Mutating a nanobody against a bacterial multi-ubiquitin domain-containing protein

The surface this nanobody covered was a stretch of strands and adjoining loops on a bacterial multi-ubiquitin domain-containing protein, mixing hydrophobic side chains with acidic residues and exposed backbone. All structures and binding outcomes here came from computation, not measurement.

Target sequence: MNQVDSQSAAAQQVPPAAKPDKHVVTVTVDGQAKEVARGNHLVSEFKASVGVPADYELDQVVDGEFKPLADDATLHIKGGEVFVSHVRRGGSS

Starting nanobody: QVQLQESGGGLVQAGGSLRLSCAVSGITISDSRLYWYRQAPGKQRELVAIIFPNDFTVYADSAKGRFTISRDNTKNTVYLQMDNLKPEDTAVYYCNAEFDRSDYWGQGTQVTVSS

In silico complex, binder last:
């Protein structure tokens, strides 16, 4: 007697695991890799999305130069950018 | 209480090298962001280098390729290796640790580079 077992448990959907999101790129924030959308970001929203507190200042590191980014500025992300954040310094002598 | 104590400064000829040390007590540097700053007479204090808890490093353009920040977590000590020193590197060098949203500073060590 040929019995077809109810191997219908193979209702697993094969995810398209090889289909990366081409609109997500990697940047480095405070030494940690973060995945973010490519394109334009409001800096204040970018900070929130990568875990930088709203009261911290964000700099982009470009060729060893620290370029501060205002919260209301637009940041264009293409992938590979490096950012550092920092708490406001008291700065006294 | 937290203390940072720099050492290793001194007088050196242009082209020479120095290694600065910053001994830290009261906090564990493995969890801290660690910085070196410098301040020359009459100038604003400027960032030189950062090392993050995961050993990612960032350098100011003036230090890139010549200075190396490092740390030894077992000695709770931060270092700045300074090579190919130039007279414009003359300054007081400060270490700084950021831990738990607070800043801690050392008293500084003088580096003087003569031509």
């Amino acid at each position: 007697m040929n019995q077809v077992d109810s191997q219908s448990a193979a209702a697993q959907q094969v995810p398209p695991a090889a289909k990366p999101d081409k609109h997500v790129v990697t940047v480095t924030v405070d030494g940690q890799a973060k995945e973010v959308a490519r394109g334009n970001h409001l800096v204040s929203e970018f900070k929130a999305s990568v875990g930088v507190p709203a009261d911290y200042e964000l700099d982009q590191v470009v060729d060893g130069e620290f370029k501060p980014l205002a919260d209301d500025a637009t940041l264009h992300i293409k992938g590979g950018e490096v950012f550092v954040s920092h708490v406001r310094r008291g700065g006294s002598s | 209480q937290v203390q940072l104590q720099e050492s290793g400064g001194g007088l050196v000829q242009a082209g020479g090298s120095l290694r600065l040390s910053c001994a830290v007590s009261g906090i564990t540097i493995s969890d801290s962001r660690l910085y070196w700053y410098r301040q020359a007479p009459g100038k604003q204090r400027e960032l030189v280098a950062i090392i993050f808890p995961n050993d990612f490093t960032v350098y100011a353009d003036s230090a890139k390729g010549r200075f190396t920040i490092s740390r030894d977590n077992t000695k709770n000590t931060v270092y700045l290796q300074m090579d190919n020193l130039k007279p414009e590197d003359t300054a007081v060098y400060y270490c700084n640790a950021e831990f738990d949203r607070s800043d801690y500073w050392g008293q500084g060590t003088q580096v003087t580079v003569s031509s």

Numbering runs sequentially along each chain, without an antibody scheme. Each mutant was made from the best design so far, the parent.

Relative to the starting design, F52Y/F56R made the predicted interaction weaker. In CDR2, F52 had rested on the target's D30 and V84, and F56 on its T28, G31 and V82. The mutant had no reliable pose. Adding a hydroxyl and a charge to these partly greasy contacts may have been costly, but their effects could not be separated.

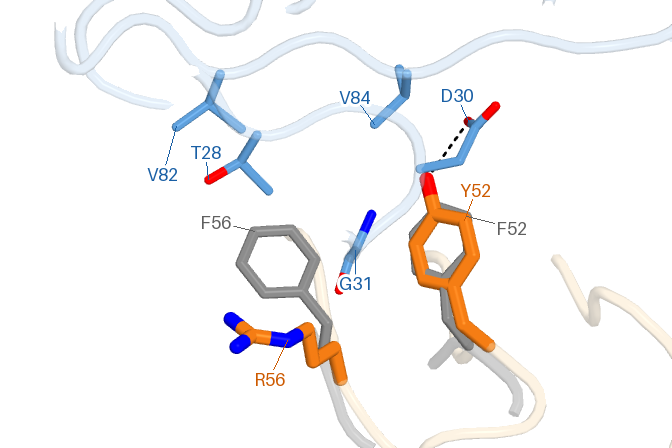
F52Y/F56R near target T28, D30, G31, V82 and V84, with old side chains gray, new ones orange and target residues blue. Dashes in these pictures mark polar contacts in a single prediction; a bond that most other predictions lack is treated as absent in the text.

Swapping in F56Y/D103S gave a stronger predicted binder, which became the parent. The tyrosine stayed against the target's T28 and G31 but left V82. In CDR3, S103 gave up the aspartate's salt bridge to target R89 and made no steady contact. These losses did not explain the gain.

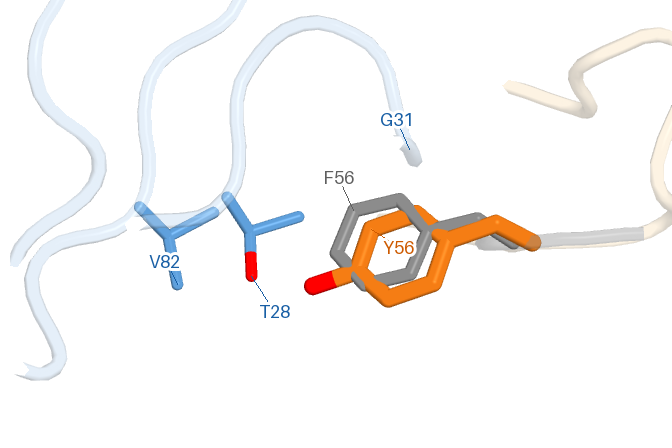
F56Y with target T28, G31 and V82.

With R101G, the target was predicted to be held much more weakly. This CDR3 arginine had lain against the target's P53 and Y56 and formed a salt bridge with its D55. Glycine offered neither the long side chain nor the charge, which probably explains why no convincing pose remained.

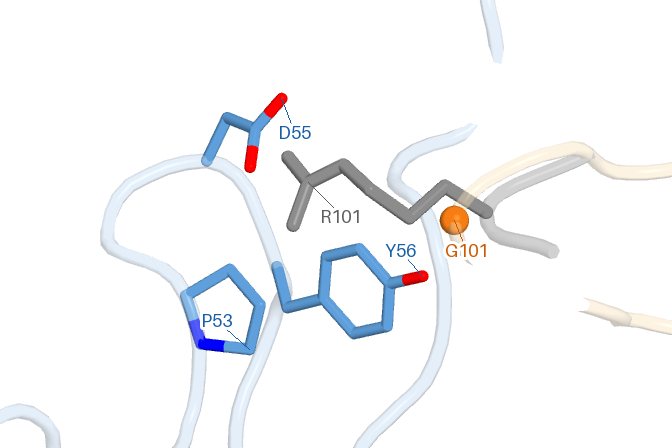
R101G with target P53, D55 and Y56.

With Y56S/Y59W, the modelled hold loosened. The binder's Y56 had covered target T28 and G31, while its Y59 only grazed G64 and F66. The mutant could not be placed reliably. Losing the ring at 56 was a plausible cause, though the bulkier tryptophan could also have contributed.

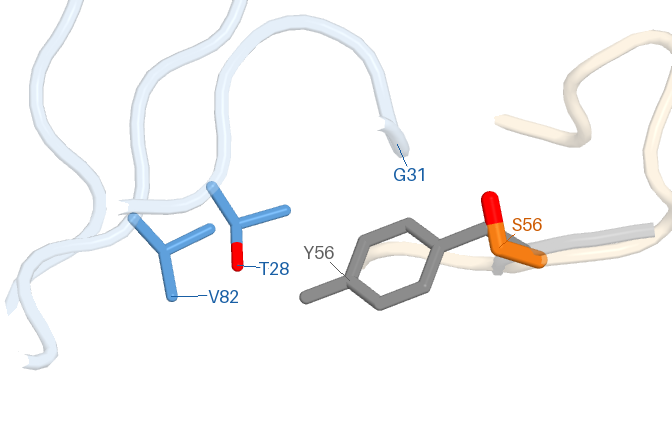
Y56S with target T28, G31 and V82.

The thing about Y56F/R101S was that it greatly weakened predicted binding. No dependable pose emerged. Phenylalanine kept a ring for the target's T28 and G31, but serine could not replace the arginine's salt bridge to D55, so the glycine result made position 101 the likelier cause.

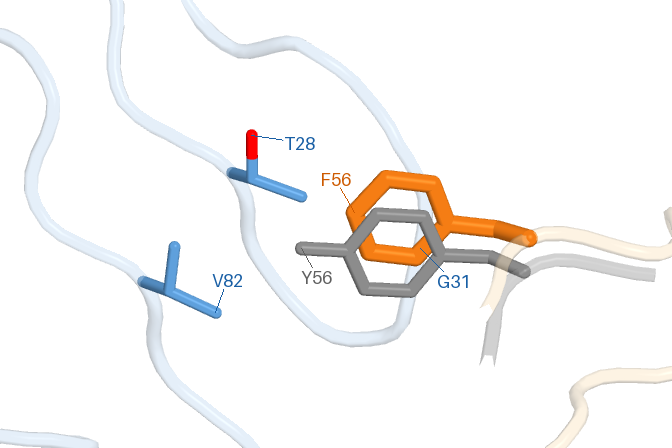
Y56F with target T28, G31 and V82.

With Y56N/R101H, the binder was expected to bind far less avidly. Again the pose was uncertain. Asparagine removed the ring lying on target T28 and G31, and histidine, shorter than arginine and mostly neutral, was presumably a poor partner for target D55.

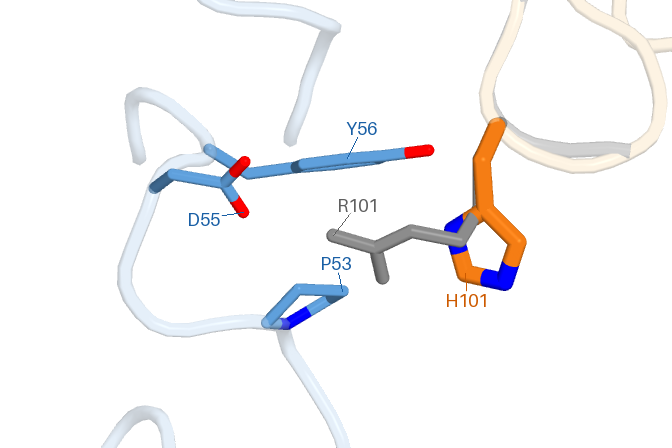
R101H laid onto the parent's pose, with target P53, D55 and Y56.

Compared with the parent, E98H weakened the computed interaction. The CDR3 glutamate had packed against target H86 and V87 and hydrogen bonded to the V87 backbone. Histidine touched the target's Y56 and V87 but lost both the H86 contact and the hydrogen bond, suggesting that new packing could not replace a well-placed carboxylate.

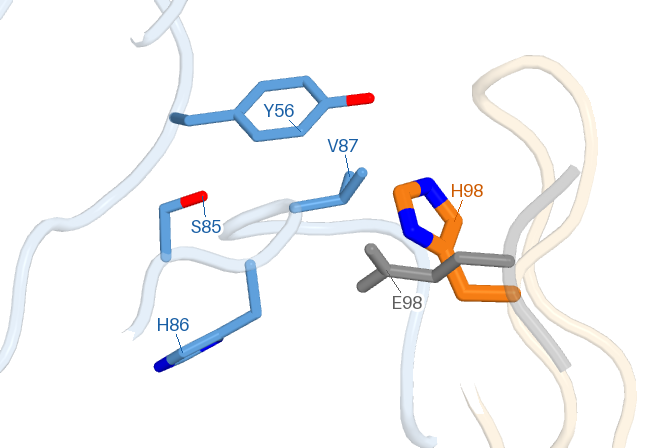
E98H with target Y56, S85, H86 and V87.

Introducing R33K produced a much stronger predicted binder, and it was carried forward. In CDR1, lysine kept the arginine's salt bridge to target D30 and its hydrogen bonds to S85, though it no longer packed on D30. The binder's Y35 also gained packing and a hydrogen bond with target H86. The slimmer lysine may have let this region seat better.

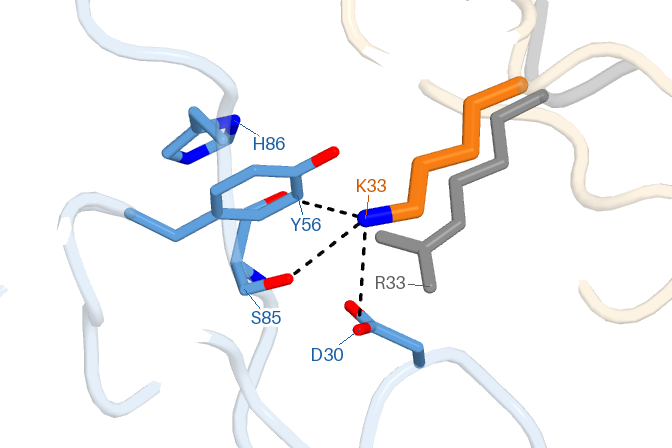
R33K with target D30, Y56, S85 and H86.

Adopting I50T/E98Y meant a far weaker predicted grip, with no trustworthy pose. I50 in CDR2 had been resting on target V84, a hydrophobic contact that threonine would suit less well. Tyrosine removed the carboxylate that bonded to the target's V87 backbone. Either change could have hurt.

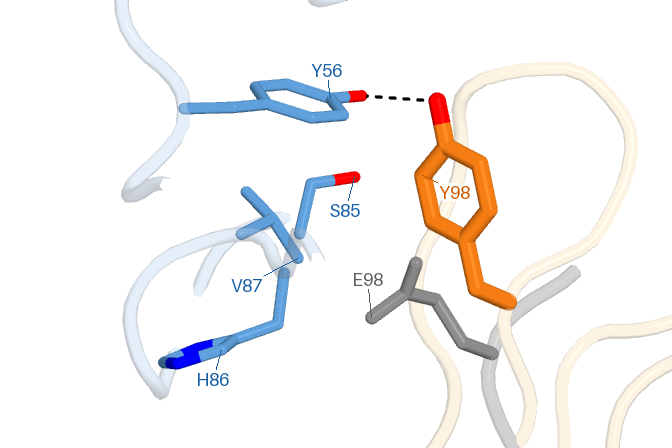
E98Y with target Y56, S85, H86 and V87.

With N54L/E98L, the computed hold loosened sharply. N54 in CDR2 had hydrogen bonded to the backbone of target G31, as E98 had to that of V87. Leucine side chains can make neither bond, a likely reason why the model found no settled pose.

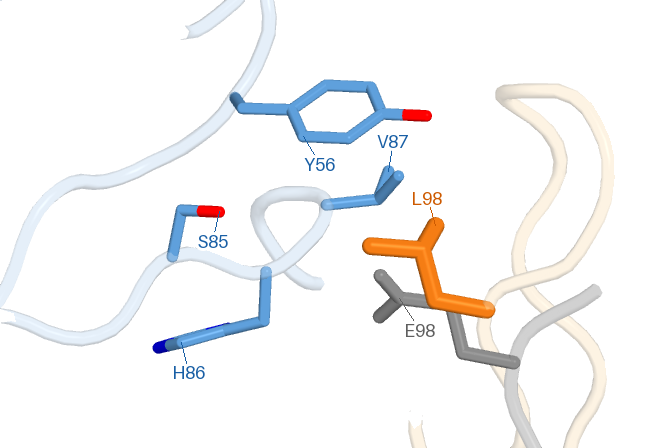
E98L with target Y56, S85, H86 and V87.

What Y35S/S102F did was strengthen predicted binding greatly, making it the new parent. S35 in CDR1 lost the tyrosine's contacts with target S85 and H86, while F102 in CDR3 only brushed V87, as the serine had. K33 gained a hydrogen bond to target H86 and kept the one to the S85 backbone, but lost its D30 salt bridge and its other bond to S85. Removing the tyrosine may have made room for the lysine, although neither mutation was tested alone.

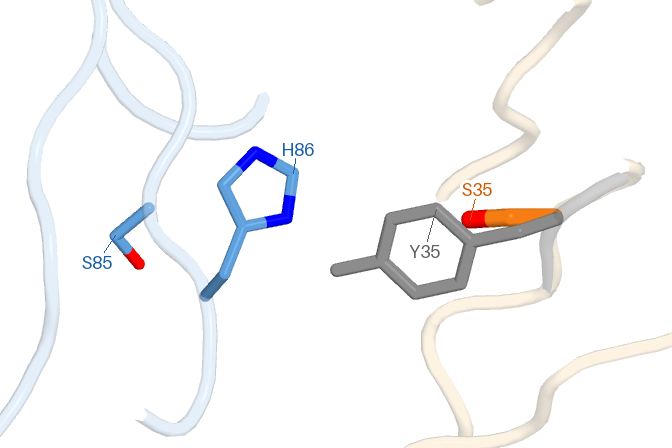
Y35S with target S85 and H86.

With Y56F/E98A, the modelled binder bound much less avidly and had no clear pose. A ring remained available for target T28 and G31, but alanine could not reproduce the glutamate's contacts with H86 and V87. Given the earlier results at 98, that loss was the more probable cause.

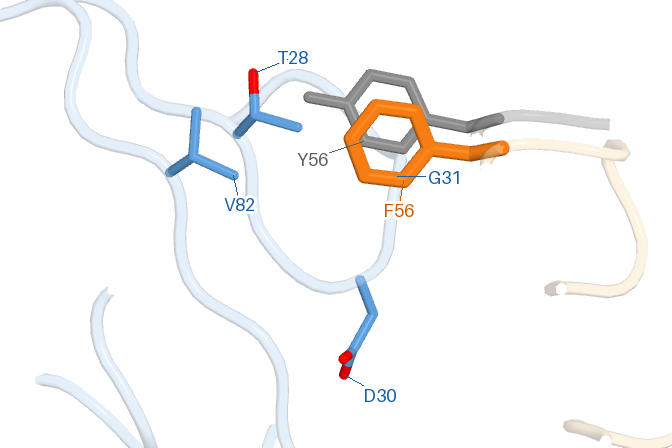
Y56F with target T28, D30, G31 and V82.

Against the parent, I29V/K33R made the predicted interaction weaker. Position 29 in CDR1 made no lasting target contact with either residue. Arginine at 33 still bonded to the target's S85 backbone but lacked the lysine's bond to H86. That fitted the earlier preference for lysine, though an indirect effect of V29 remained possible.

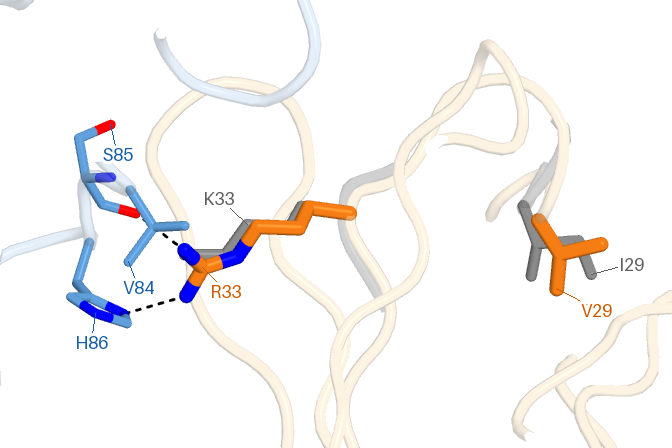
I29V/K33R with target V84, S85 and H86.

Swapping in Y56F/S103A left predicted binding about the same, so the parent stayed. Phenylalanine covered target T28 and G31 and also reached V82. The binder's S103 had by now settled against target V87, and alanine did likewise. Neither hydroxyl appeared important, which supported blaming positions 101 and 98 in the earlier Y56F mutants.

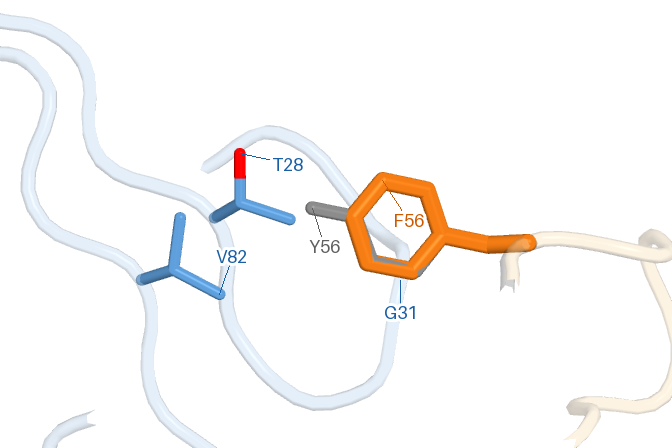
Y56F with target T28, G31 and V82.

With N54M/F102W in place, the target was expected to be held more weakly. Methionine lost the asparagine's hydrogen bond to the target's G31 backbone and found no steady contact instead. Tryptophan, like phenylalanine, only skimmed target V87, so the missing bond was the more visible explanation.

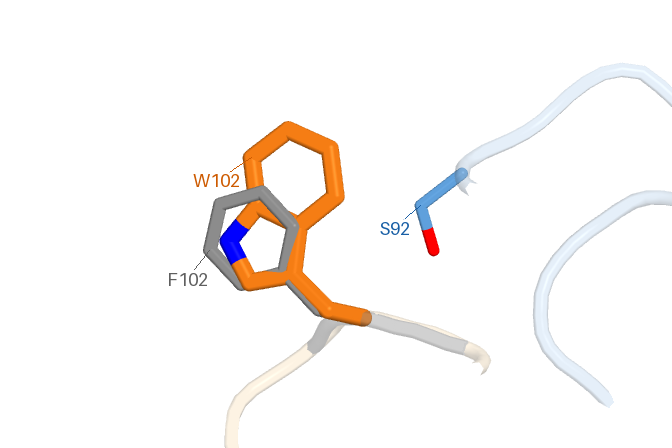
F102W with target S92.

With F52I, the predicted hold loosened greatly. Isoleucine still touched target D30 but no longer reached V84, and the binder's K33 lost its bond to H86. The flat phenyl ring apparently filled this space and supported nearby contacts in a way that a shorter, branched side chain could not.

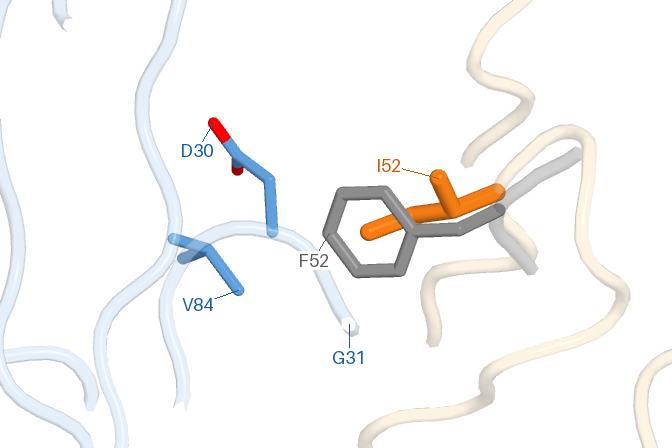
F52I with target D30, G31 and V84.

The best design was therefore the Y35S/S102F mutant, carrying R33K/Y35S/F56Y/S102F/D103S relative to the start. It had a confidently modelled interface and far stronger predicted binding than the starting nanobody.

Final nanobody: QVQLQESGGGLVQAGGSLRLSCAVSGITISDSKLSWYRQAPGKQRELVAIIFPNDYTVYADSAKGRFTISRDNTKNTVYLQMDNLKPEDTAVYYCNAEFDRFSYWGQGTQVTVSS

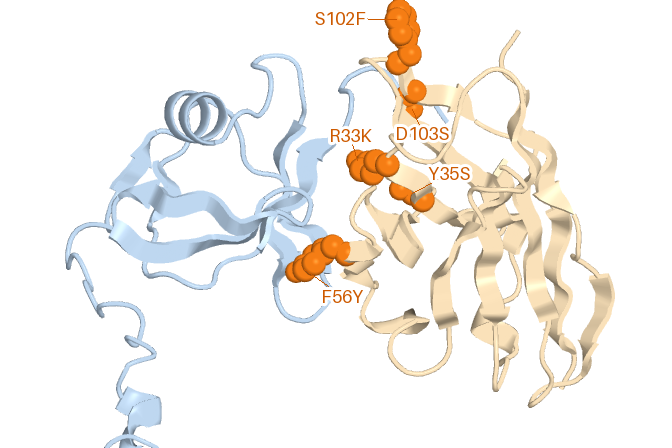
The final complex, with the target pale blue, the binder pale orange and side chains that differ from the start as orange spheres.

For this target, the predictions favored a hydrophobic CDR2 face with well-placed polar side chains around it. On the binder, that meant phenylalanine at 52 against target D30 and V84, and tyrosine or phenylalanine at 56 over T28 and G31. The binder's L47, I50 and V58 covered target F66, V84 and V61, though none was tested alone. The preferred polar residues were K33 for the target's S85 backbone and H86, N54 for its G31 backbone, E98 for H86 and the V87 backbone, and R101 for D55, P53 and Y56. Serine at 35 and phenylalanine at 102 were favored as a pair, and either serine or alanine suited 103.

The predictions argued against replacing F52, E98 or R101, returning to arginine at 33, or putting a hydrophobic residue at 54 or a nonaromatic one at 56, although the evidence at 54 and 56 came only from double mutants. Salt bridges were not all worth preserving: those to target R89 and D30 disappeared in improved designs, whereas every mutant that removed the arginine paired with D55 fared far worse.